The target is the beta subunit of archaeal prefoldin, a chaperone that captures unfolded proteins.

Target sequence: MPNVPEDTQEKIRQLQMLEQALQQLMMQKQAFQLQLMEAETALKELGTSEEAYKILGNIMVLAKKEEVENELKDKKETTELRISALEKQEAKTREKAAALQKEVIETMRK

The starting design, an 81-residue minibinder: STPEERVRLVAEAARQLIEHLRRKKAAGELPSEFLAPIEGVEPSDEQMEALEALGYVPRAVWLADGTWILLAESAESIAAR

Predicted starting complex, target first:
Amino acid sequence: MPNVPEDTQEKIRQLQMLEQALQQLMMQKQAFQLQLMEAETALKELGTSEEAYKILGNIMVLAKKEEVENELKDKKETTELRISALEKQEAKTREKAAALQKEVIETMRK
Amino acid sequence: STPEERVRLVAEAARQLIEHLRRKKAAGELPSEFLAPIEGVEPSDEQMEALEALGYVPRAVWLADGTWILLAESAESIAAR
């Protein structure tokens, strides 16, 4: 093994941290994608439901389907925005990792 | 409120829903399917069993904000599709 300068060893440690961050971002994105699929399922089922109810604390009430639909659409939209933010963060983290990897390779050639 | 208090309060509201549905069934007016959002508490096995006893095939899904959606369709409605 060639001797690796201390600043290059630090860059390698930073690469490992970026890869761990990418894995965490991917896991978060997958969880939100599942929730988005479930929200879409709930919206589909609401369209054929005869009744809608709401449980608010200790009270059950009859709900208007349109009100429940709007609530579900808002939750779906929020989830979509969170996924988009994670995708942007993932792309930036991948760019950082790629750039750092190139630096490490160039340093080791010298 | 505490998580234990929320569970107790939701259980009280769920009991009201089950009793409402029982009255509807006795009147021949049981809805063939319904949907109910429940904030912050997963429907219990007891609550799901009570819906099954009324003739529903219930399921619960959750969303990112901690809301649970109870979905229930009668077995008769499913068979008719």

The site combines a β-hairpin, roughly target Glu51 to Met60, with the neighbouring helices that carry Gln35, Glu45 and Lys75. The binder's first strand pairs with the hairpin's edge, its first helix lies over the hairpin's face, and its second and third strands meet the target helices.

All structures and binding outcomes here come from computational prediction, with nothing measured. Each variant is compared with its parent, the best design up to that point.

## Variant 1: P37T

P37T, in the binder's first strand, gives a far better predicted binder. Pro37 makes a backbone hydrogen bond with target Ile55 and touches Val68, but proline has no amide hydrogen to donate. Thr37 gives up the Val68 contact, keeps the Ile55 bond and adds a backbone bond to target Tyr53. The more complete strand pairing probably explains the gain, and this variant becomes the parent.

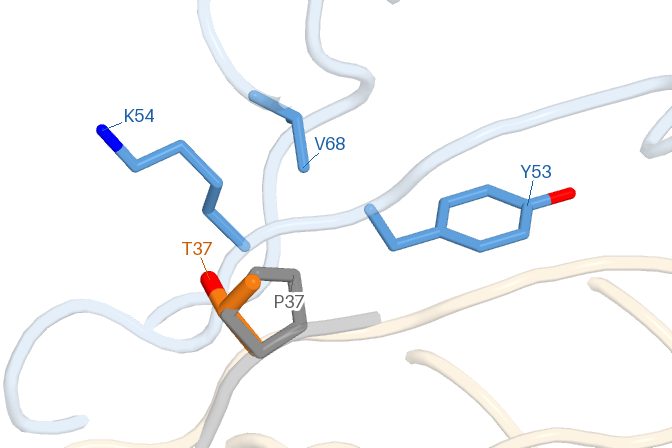
P37T beside target Tyr53, Lys54 and Val68, with the old side chain gray, the new one orange and target residues blue. Each close-up shows one of several predicted models, with close polar atoms joined by dashes; only those that persist from model to model count as bonds in the text.

## Variant 2: L71V

With L71V, in the third strand, the design is about as likely to bind, by the model. Leucine and valine both rest against target Glu45, so the shorter side chain seems to suffice. The parent keeps Leu71.

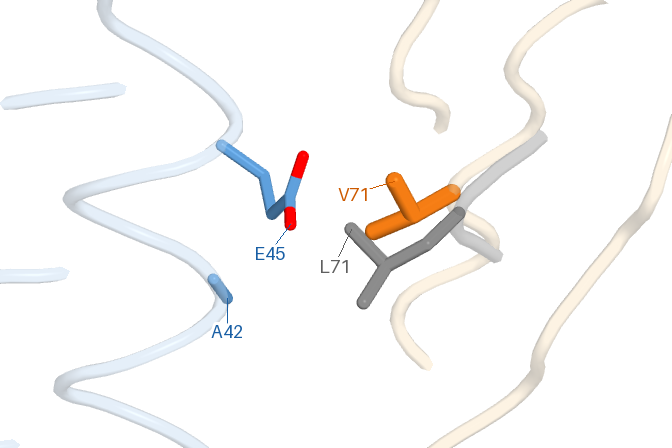
L71V with target Ala42 and Glu45.

## Variant 3: L17I

L17I, in the first helix, is predicted to destabilize the complex greatly. Leu17 lies against target Tyr53 and Met60, whereas isoleucine keeps Met60 but trades Tyr53 for Ile55. Size is unchanged, so shape is the likely problem: branching at the β-carbon moves bulk toward the backbone and suits a helix less well. Leu17 stays.

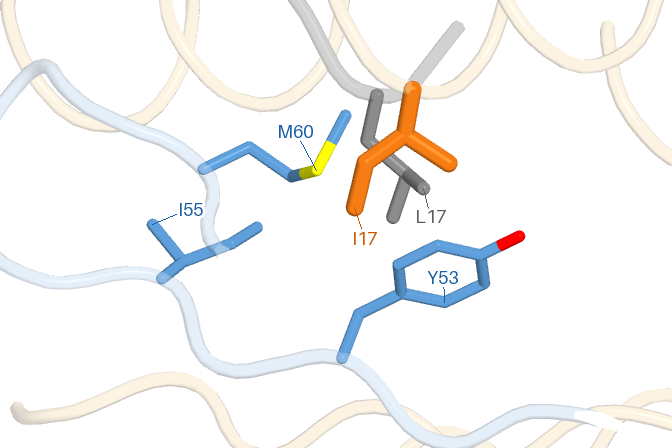
L17I among target Tyr53, Ile55 and Met60.

## Variant 4: T37V

T37V yields an equally good predicted binder, or nearly so. Valine preserves the backbone bonds to target Tyr53 and Ile55 and adds contact with Lys54 and Val68, while binder Glu39 comes near the like-charged target Glu71. These effects may offset each other, but the threonine hydroxyl looks dispensable. The parent retains Thr37.

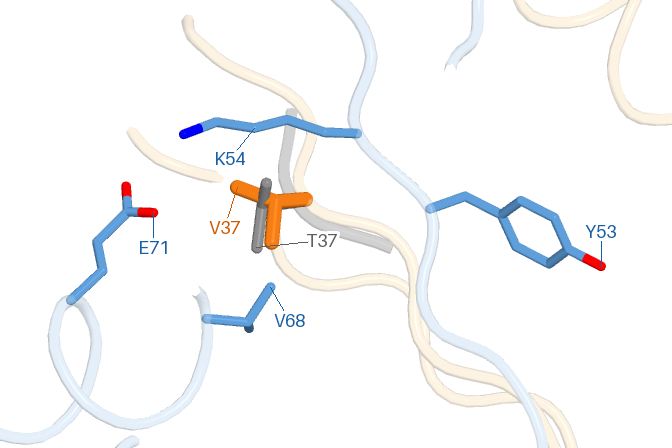
T37V with target Tyr53, Lys54, Val68 and Glu71.

## Variant 5: L9R

The first-helix replacement L9R leaves predicted stability essentially unchanged. Leu9 touches target Gly57 and Asn58 at the hairpin turn. Arginine touches only Asn58, and binder Glu12 loses its own contact with that residue. This polar rim seems to tolerate either side chain, and the replacement is not kept.

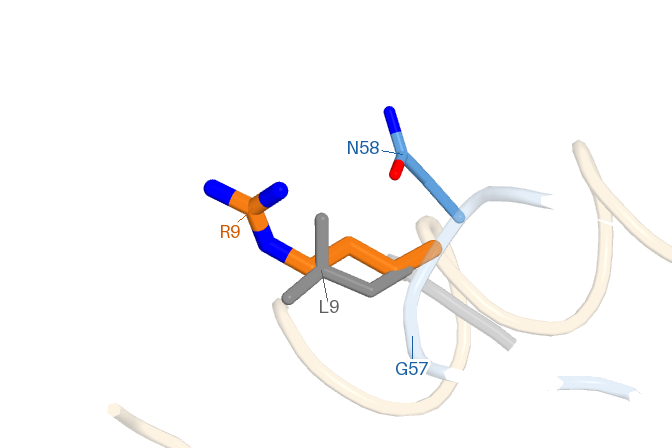
L9R next to target Gly57 and Asn58.

## Variant 6: D65Q

By the model, D65Q makes binding neither more nor less likely. Asp65, in the loop between the second and third strands, leans on target Lys75 and forms a salt bridge with it. Glutamine substitutes a hydrogen bond to the same lysine, suggesting that a neutral polar partner is enough. Asp65 remains.

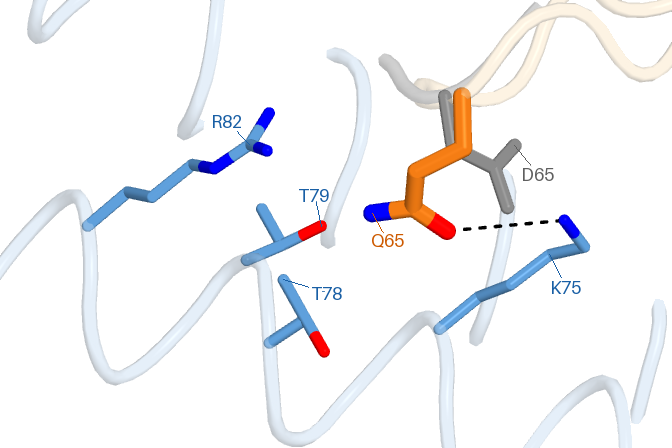
D65Q near target Lys75, Thr78, Thr79 and Arg82.

## Variant 7: L17V

L17V produces a poorer predicted binder and is dropped. Valine holds on to target Met60 but no longer reaches Tyr53; elsewhere, binder Glu33 ceases to lie near target Glu45. Both β-branched replacements thus lose the tyrosine, which supports a role for leucine's shape. The contacts do not explain why valine costs less than isoleucine.

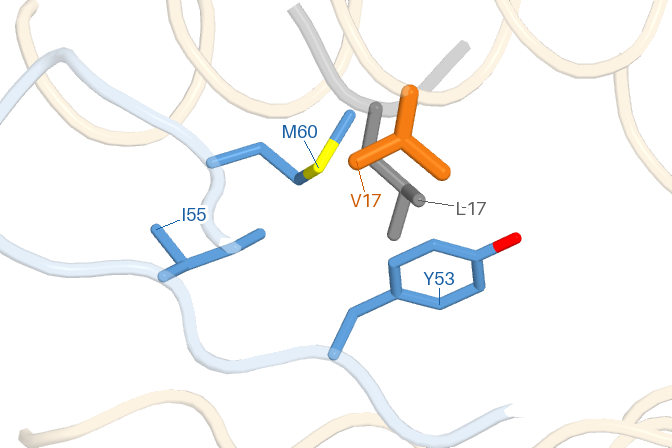
L17V with target Tyr53, Ile55 and Met60.

## Variant 8: A13Y

A13Y, in the first helix, makes the design far less likely to bind, by the model. Ala13 nestles among target Ile55, Asn58, Ile59 and Met60, of which tyrosine retains only Ile55. Binder Val10 also parts from Ile55, and binder Trp62 from target Gln35, although binder Glu39 gains a backbone bond to Ile55. The ring probably cannot fit where the methyl group sits and shifts the binder. The parent keeps Ala13.

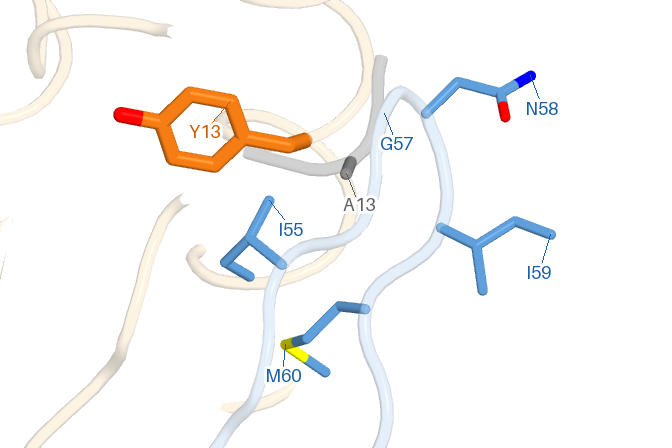
A13Y against target Ile55, Gly57, Asn58, Ile59 and Met60.

## Variant 9: D65E

The complex is predicted to be about as stable with D65E as without it. The longer acid leaves target Lys75 and forms a salt bridge with target Arg82 instead. Exchanging one surface ion pair for another appears to be an even trade, so the parent stands.

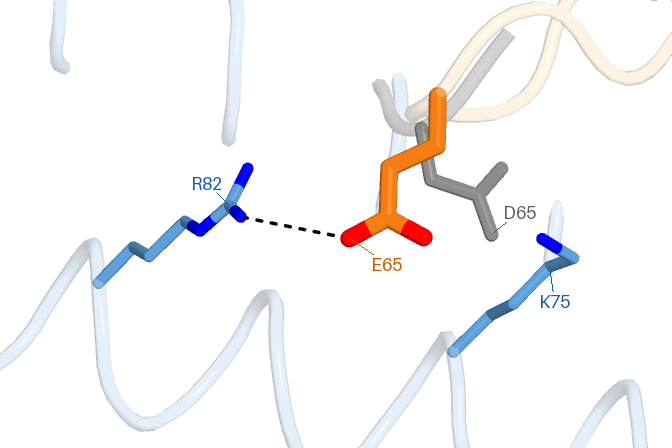
D65E with target Lys75 and Arg82.

## Variant 10: H20R

H20R, in the first helix, gives a predicted binder on a par with the parent. Arginine keeps histidine's hydrogen bond and packing with target Tyr53, loses Met60 and gains a salt bridge to Glu51. Binder Gln16 now rests on target Met60 instead of bonding to its backbone. Gains and losses plausibly balance, and His20 stays.

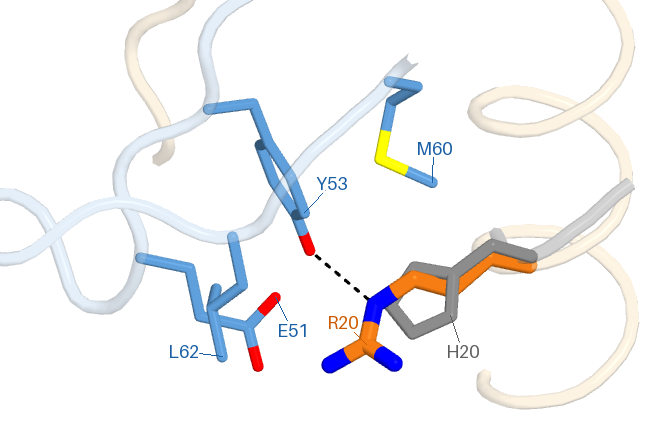
H20R beside target Glu51, Tyr53, Met60 and Leu62.

## Variant 11: F34M

In the first strand, F34M is predicted to destabilize the complex. Phe34 spans target Glu51 and Tyr53, while methionine contacts only the tyrosine. A narrow, flexible chain presumably covers this stretch of strand less well than a flat ring. The replacement is set aside.

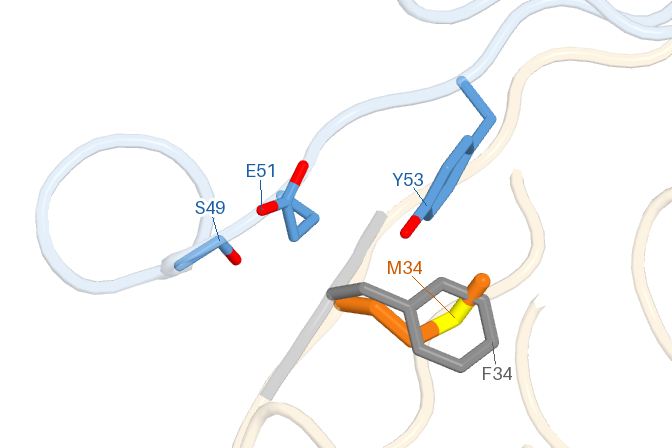
F34M with target Ser49, Glu51 and Tyr53.

## Variant 12: F34A

The F34A variant is a far poorer predicted binder. The model cannot place it on the target reliably, so its contacts cannot be read. Removing the ring that covers target Glu51 and Tyr53 is the likely cause, in line with the smaller loss for methionine. Phe34 is retained.

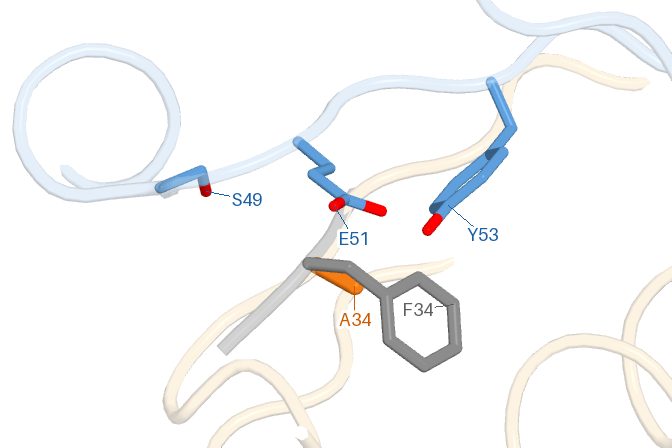
F34A shown with target Ser49, Glu51 and Tyr53.

## Variant 13: E33K

E33K, also in the first strand, is predicted to stabilize the complex. Glu33 puts a negative charge close to target Glu45. Lysine lies along that glutamate and forms a salt bridge with it, while preserving the hydrogen bond to target Thr48, the contacts with Thr48 and Ser49, and the backbone pairing with Glu50. Turning repulsion into attraction probably accounts for the improvement. The parent now carries E33K/P37T.

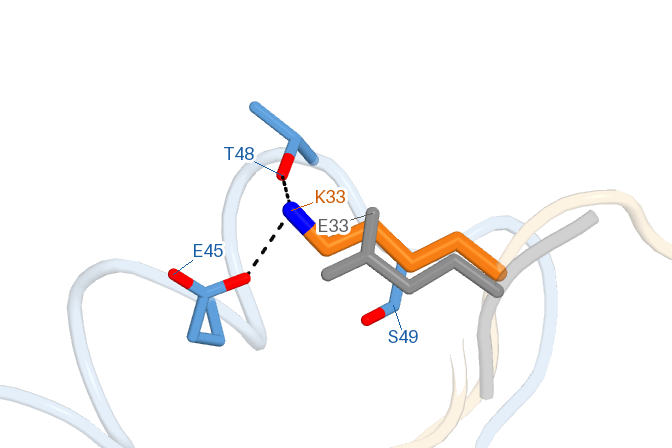
E33K near target Glu45, Thr48 and Ser49.

## Variant 14: W62V

With W62V, in the second strand, the design is more likely to bind, by the model. Trp62 rests against target Gln35, whereas valine only grazes Gln35 and Glu38, and the backbone of binder Ala64 loses its hydrogen bond to Gln35. These losses do not explain the gain, though valine's preference for β-strands may contribute. The parent becomes E33K/P37T/W62V.

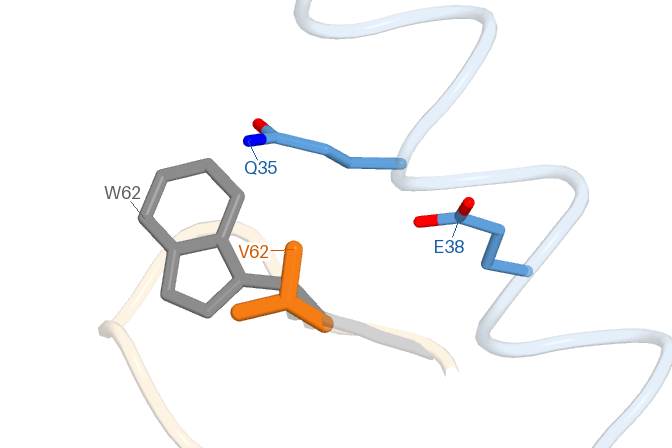
W62V with target Gln35 and Glu38.

## Variant 15: F34W

F34W has no appreciable effect on the predicted stability of the complex. Tryptophan covers target Glu51 and Tyr53 as phenylalanine does, and binder Glu12 picks up a contact with target Asn58. Taken with methionine and alanine, this suggests that an aromatic face matters and that enlarging it adds little. Phe34 stays.

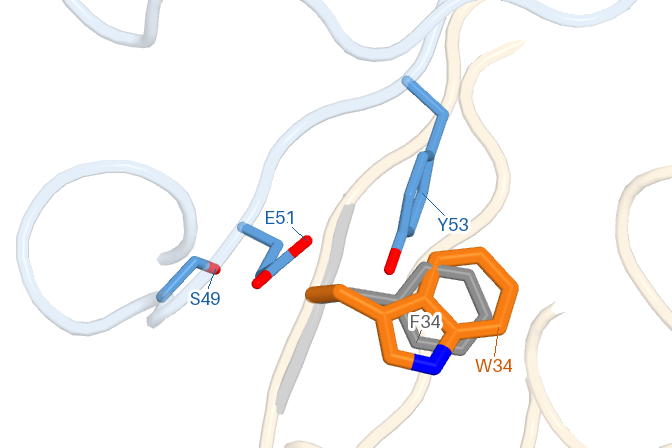
F34W alongside target Ser49, Glu51 and Tyr53.

## Variant 16: T37S

T37S is neither a better nor a poorer predicted binder, and is not carried forward. Serine maintains the backbone bonds to target Tyr53 and Ile55, and binder Ile69 gains contact with target Leu72. Since serine, valine and threonine fare alike, their advantage over proline most likely lies in the backbone amide they share.

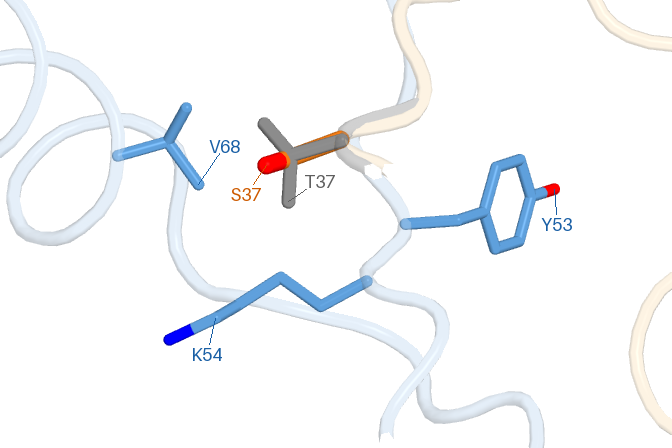
T37S with target Tyr53, Lys54 and Val68.

## The best design and what the target wants

The best design overall carries E33K/P37T/W62V. It is a far better predicted binder than the start, and its interface is modelled with confidence.

Its sequence: STPEERVRLVAEAARQLIEHLRRKKAAGELPSKFLATIEGVEPSDEQMEALEALGYVPRAVVLADGTWILLAESAESIAAR

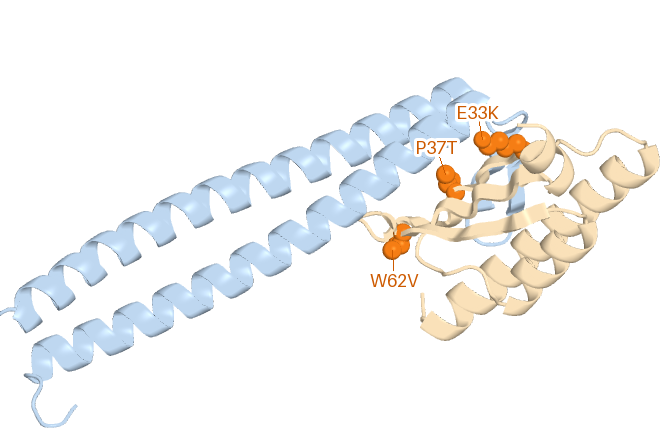
The whole final complex, target pale blue and binder pale orange, with the E33K/P37T/W62V side chains as orange spheres.

The predictions favor a binder strand that pairs with the target backbone from Glu50 to Ile55, through binder positions 33, 35 and 37. Threonine, valine and serine all serve at 37, where proline is best avoided. Over the hairpin's face, they favor an aromatic ring at binder position 34 and leucine at 17, both against target Tyr53, together with a small residue such as alanine at 13. Losing the ring at 34, β-branching at 17 and a bulky side chain at 13 all weaken predicted binding.

Along the target helices, the model prefers lysine to glutamate at binder position 33, facing target Glu45, and valine to tryptophan at 62, for reasons that remain unclear. Binder positions 9, 20, 65 and 71 tolerate the replacements tried. Above all, the predictions reward complete backbone pairing with the hairpin and side chains that fit closely over it.